# Substitutions in a minibinder against dynein gamma chain protein

The target was a bacterial dynein gamma chain protein.

Target sequence: MHDAGMNMGQLEMSIKQVDDAIALAREWSHTLLHATETYDMERIGGKLEAAMSALDEARGALEGYQEAIEADHNAVGTIKLV

Starting binder: MSDDDDDDDDVDALDESLRKFFDKVEDIREVVADLAPVQGPRFSEFNPEFHRFLAVARRLRRKVEELKKRAKQ

Every structure described here was a computed model, and every binding outcome was predicted from such models rather than measured.

1. Glu49→Ala + Phe50→Asp ranked lower than the starting design, which remained the reference. In the binder's second helix, Glu49 had rested against target Trp28 and Phe50 against target Leu32. Neither replacement kept a steady contact, and binder Phe46 also lost Leu32. A carboxylate is probably a poor substitute for an aromatic ring beside leucine, though either substitution could have contributed.

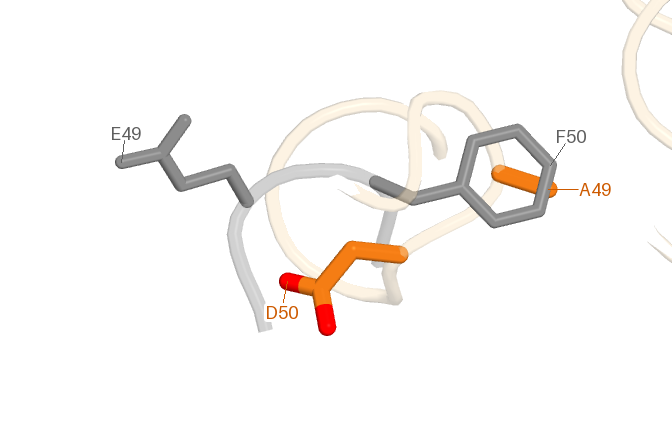
Glu49→Ala + Phe50→Asp, with the old binder laid onto the new pose, old side chains gray and new ones orange; target residues, blue in other close-ups, are too distant to appear. Throughout, dashed lines are the polar contacts of just the one model drawn; the text goes by what most predictions agree on, which may be fewer bonds.

2. Ala13→Leu + Val31→Leu left predicted affinity about the same, and neither was kept. In the binder's first helix, position 13 only grazed target Ala61 with either side chain. Leu31 retained valine's contacts with target Arg43 and Ile44 but lost target Lys47, whose positive charge now lay near binder Lys24. The larger side chains found no new partners.

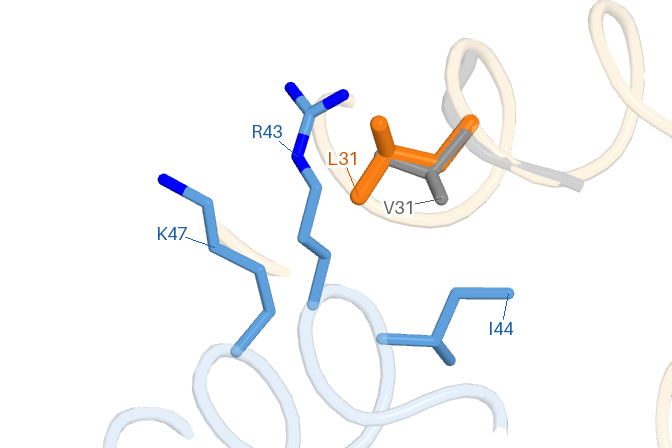
Val31→Leu beside target Arg43, Ile44 and Lys47.

3. Lys63→Phe + Arg70→His came out level in the prediction, so the reference stood. Late in the second helix, Phe63 reached target Gln17 and Ala21 as well as Val18, which lysine already touched. His70 settled against target Gln10 and Leu11, which arginine had only brushed. This extra packing brought no computed benefit.

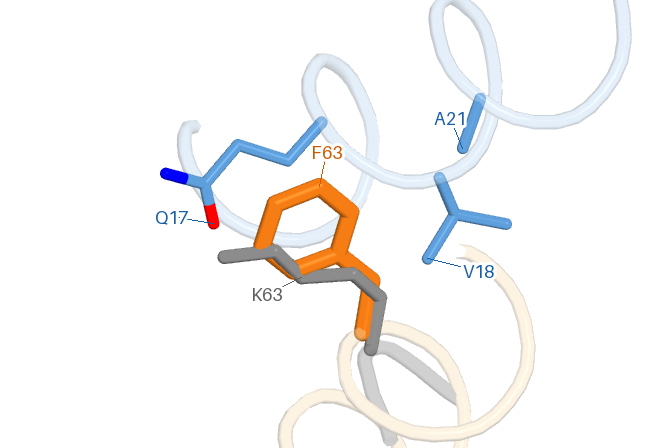
Lys63→Phe with target Gln17, Val18 and Ala21.

4. Val11→Met + Phe53→Thr was computed to be unfavorable and was dropped. Met11 lay against target Tyr65, as valine had. In the middle of the second helix, however, Phe53 had covered target Trp28, Ser29 and Leu32, and the short, polar threonine scarcely reached them. Uncovering this largely hydrophobic patch was the likelier cause.

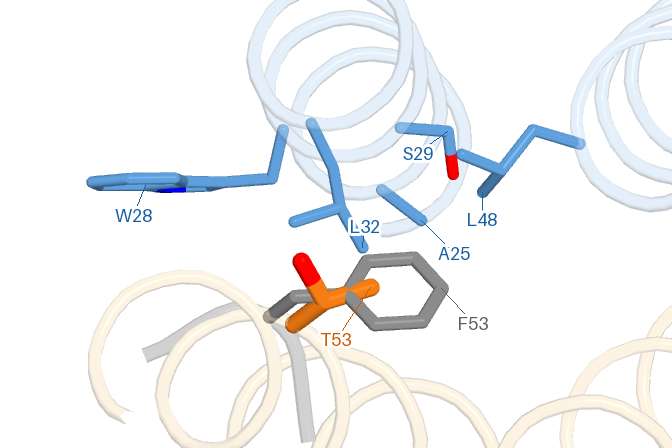
Phe53→Thr among target Ala25, Trp28, Ser29, Leu32 and Leu48.

5. With Arg52→Glu + Lys63→Arg, predicted affinity was higher, and this mutant became the reference. Binder position 52 stayed against target Trp28 despite its reversed charge. Arg63 kept target Val18 and added Gln17, while binder Leu67 picked up target Ile15. Arginine's longer reach may have helped, but its effect could not be separated from that of Glu52.

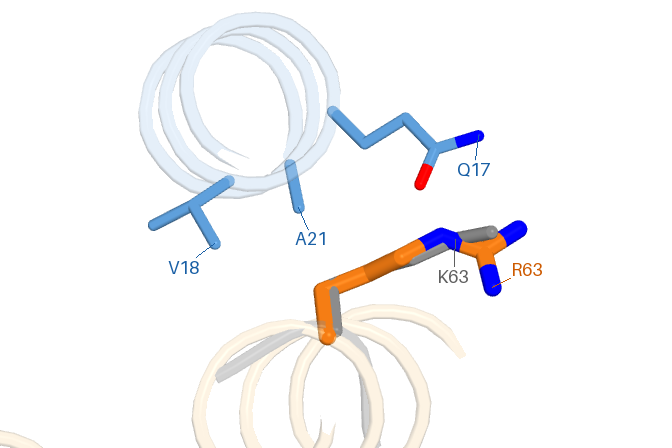
Lys63→Arg next to target Gln17, Val18 and Ala21.

6. Val11→Tyr + Val64→Arg ranked far lower than the new reference and was discarded. Binder Val11 had touched target Tyr65, and binder Val64 target Val18. The mutant could not be placed reliably on the target, so its contacts were unknown. A bulky ring or a long, charged side chain may not have fitted where a compact valine had sat.

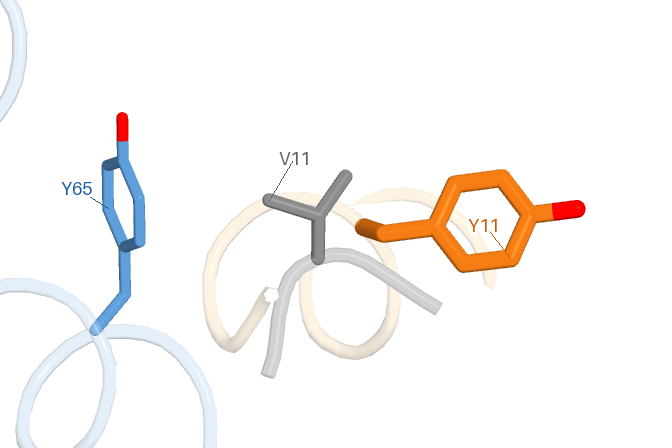
Val11→Tyr near target Tyr65, with the mutant laid onto the earlier design's pose.

7. Asp7→Glu + Lys20→Leu made no appreciable difference to the ranking and was not carried forward. Near the start of the first helix, the longer Glu7 reached target Tyr65, Ala68 and Ile69 but, like aspartate, sat near the negatively charged target Asp72. Leu20 gave up lysine's salt bridge to target Glu57 and only skimmed the surface. Gain and loss may have cancelled, or both may have been small.

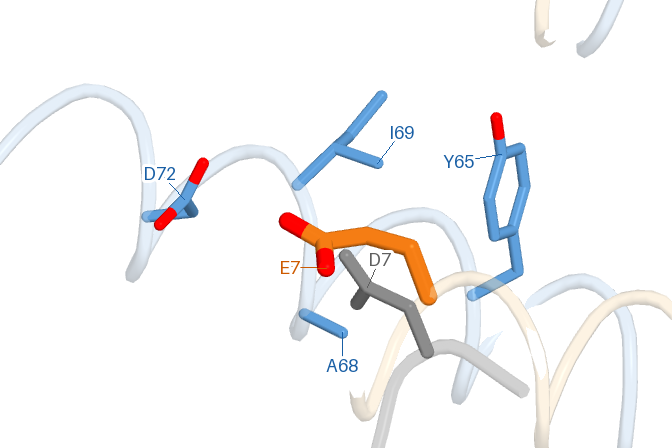
Asp7→Glu with target Tyr65, Ala68, Ile69 and Asp72.

8. The Phe53→Val + Leu67→Tyr mutant was expected to be a much weaker binder and was set aside. In the reference, Phe53 met target Trp28, Ser29, Leu32 and Leu48, while Leu67 lay against target Ser14, Ile15 and Val18, with a backbone hydrogen bond to Ser14. No trustworthy arrangement emerged for the mutant complex. Valine plausibly underfilled one site, and tyrosine may have crowded the other.

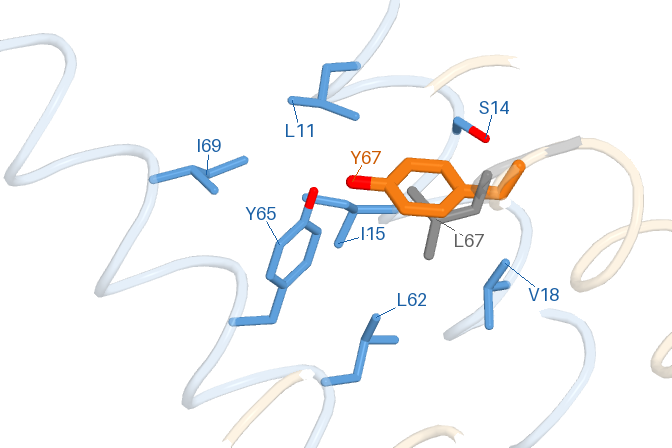
Leu67→Tyr laid onto the earlier design's pose, among target residues including Ser14, Ile15 and Val18.

9. Lys24→Leu + Arg42→Ala was computed to be neutral, leaving the reference in place. Leu24 added target Lys47 to the Ala50 and Ala51 contacts that lysine had made. Early in the second helix, Ala42 kept target Tyr39 but lost arginine's packing and hydrogen bond with target Thr38, suggesting that this bond was not essential.

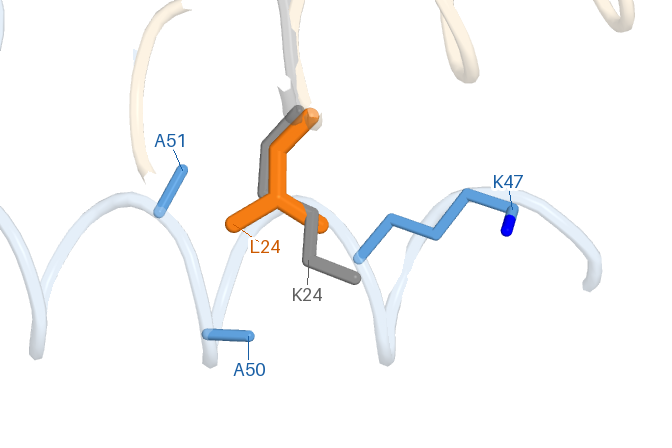
Lys24→Leu alongside target Lys47, Ala50 and Ala51.

10. Ser17→Tyr + Glu66→His ranked alongside the reference and was not adopted. Tyr17 extended serine's contacts with target Glu57 and Ala58 to Ala61, and His66 formed a hydrogen bond to target Ser14, which glutamate had hardly reached. Meanwhile, binder Lys20 lost its salt bridge to target Glu57, perhaps offsetting those additions.

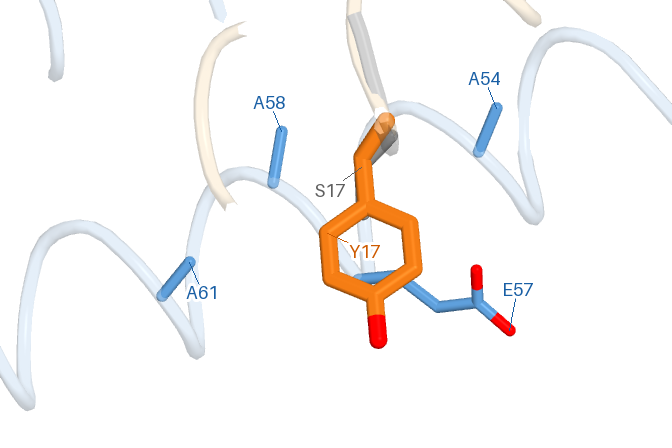
Ser17→Tyr facing target Ala54, Glu57, Ala58 and Ala61.

11. Asp7→Ala + Glu49→Ile came out ahead in the prediction, and both joined the reference. Ala7 touched target Tyr65 and removed a negative charge from beside target Asp72. Where Glu49 had met only target Trp28, Ile49 also reached Thr31, Leu32 and Ala35, although binder Leu67 lost target Ile15. Reduced repulsion and a branched hydrocarbon on a mostly nonpolar patch were both plausible contributors, and neither was tested alone.

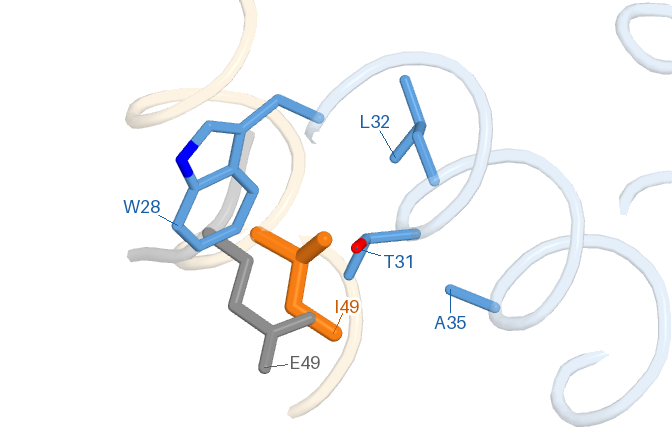
Glu49→Ile with target Trp28, Thr31, Leu32 and Ala35.

12. Phe21→Leu + Phe43→Leu gave far lower predicted affinity and was rejected. Phe21 had sat against target Ala51 and Leu55, whereas Phe43 had only brushed target Met41. Neither leucine held a steady contact, and the binder shifted: its Leu14, Leu18 and Val31 lost target Leu62, Ala58 and Lys47, respectively. The ring at position 21 may therefore have helped seat the whole first helix.

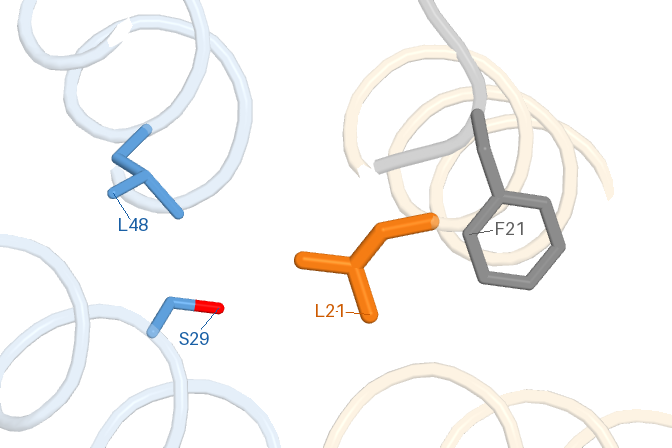
Phe21→Leu with target Ser29 and Leu48, the old binder laid onto the new pose.

13. For Asp10→Arg + Leu14→Phe, the prediction was essentially unchanged, and the reference stayed. Binder position 10 touched target Gly64 and Tyr65 with either charge. Phe14 kept leucine's contacts with target Ala58 and Leu62 and stretched across to Val18 and Ile22, while binder Ile49 lost target Ala35. There appeared to be room for a ring, but no net reward.

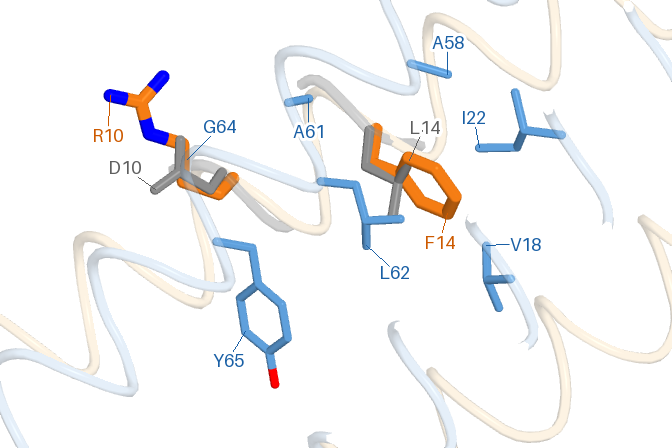
Asp10→Arg + Leu14→Phe among target residues including Val18, Ile22, Ala58, Leu62, Gly64 and Tyr65.

14. Leu14→Phe + Arg70→Leu ranked about even with the reference and was not retained. Phe14 again reached target Val18, and Leu70 added target Leu11 to arginine's contact with Gln10. Binder Leu67 regained target Ile15, but binder Asp34 lost its salt bridge to target Arg43, and binder Ile49 again lost target Ala35. Contacts seemed to be traded rather than accumulated.

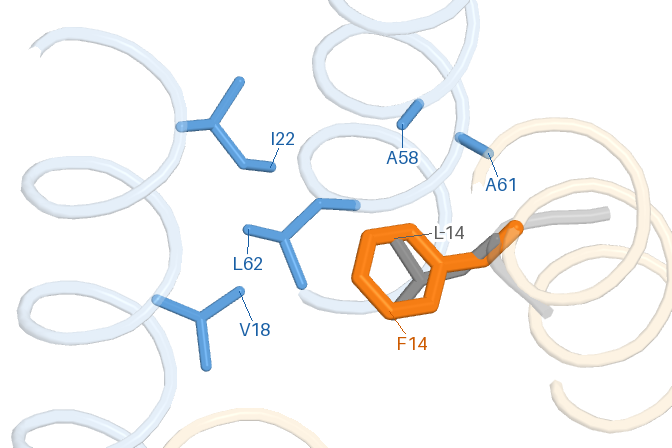
Leu14→Phe beside target Val18, Ile22, Ala58, Ala61 and Leu62.

15. The Phe46→Val + Arg63→Glu mutant was expected to bind about as well as the reference, which was kept. Val46 held target Ala35, Thr36 and Tyr39 but fell short of Leu32, Met41 and Ile44. Glu63 kept target Gln17 and Val18 while losing Ala21, and binder Ile49 lost target Ala35. The contacts did not explain why these losses cost so little.

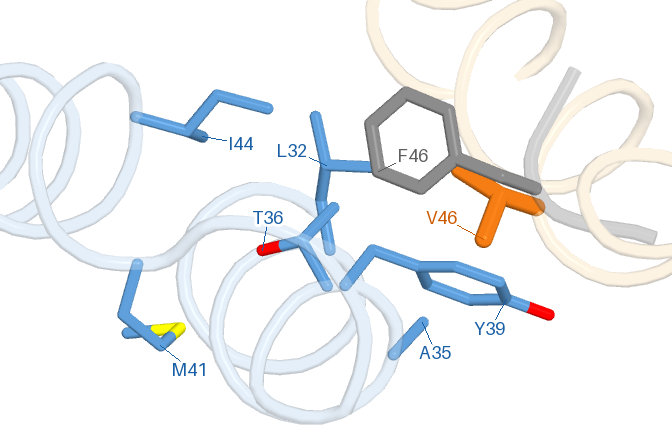
Phe46→Val amid target Leu32, Ala35, Thr36, Tyr39, Met41 and Ile44.

16. Asp34→Trp + Phe53→Met came out far behind in the prediction and was dropped. Trp34 exchanged a salt bridge with target Arg43 for a glancing contact. Met53 kept target Trp28, Ser29 and Leu32 but missed Leu48. Binder Ile49 and Arg63 lost target Ala35 and Ala21, respectively, while binder Asp27 gained a salt bridge to target Lys47 and binder Phe43 settled onto target Met41. Flexible methionine may have filled the site less well than a flat ring, though Trp34 could share the blame.

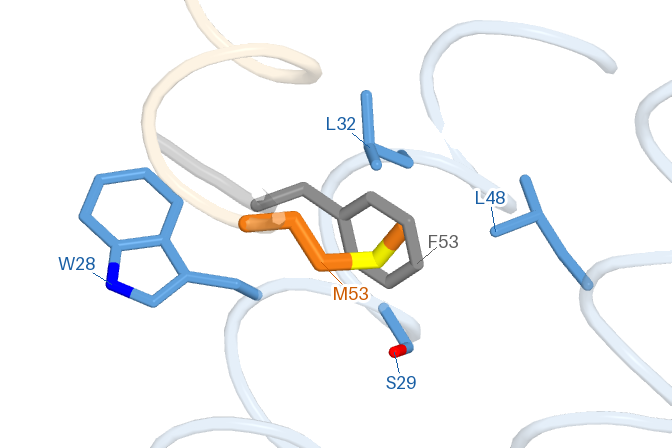
Phe53→Met with target Trp28, Ser29, Leu32 and Leu48.

The best design overall was mutant 11, carrying Asp7→Ala + Glu49→Ile + Arg52→Glu + Lys63→Arg. It ranked higher than the start, and its interface was modeled with confidence.

Final binder: MSDDDDADDDVDALDESLRKFFDKVEDIREVVADLAPVQGPRFSEFNPIFHEFLAVARRLRRRVEELKKRAKQ

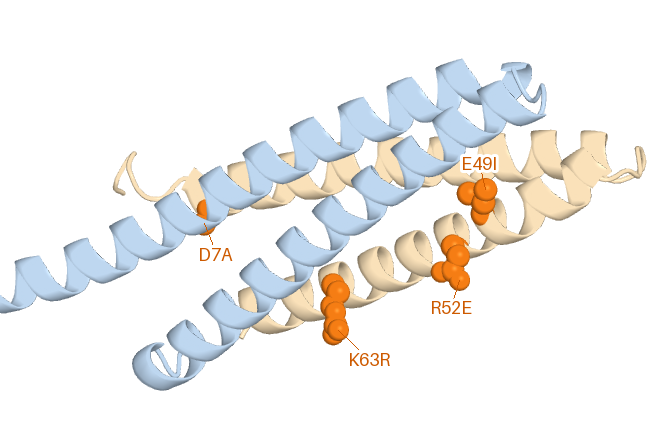
The final complex, with the target pale blue, the binder pale orange and side chains that differ from the start as orange spheres.

Against this target, the predictions favored two helices with hydrophobic side chains at the center of the interface. On the binder's second helix, that meant aromatic Phe53, branched Ile49 and probably Phe50, gathered around target Trp28 and Leu32. On the first, it meant Phe21 against target Ala51 and Leu55. Toward the edges, they favored a small, uncharged binder residue 7 near target Asp72 and the pairing of binder Glu52 with Arg63, although position 63 tolerated varied chemistry. Because substitutions came in pairs, these individual assignments remained inferences.

The predictions disfavored every mutant that replaced binder Phe53, along with those that shrank Phe21, put aspartate at position 50, or enlarged Val11 and Val64 together. Extra bulk at binder positions 13, 14, 17 and 31 was tolerated but brought no predicted gain.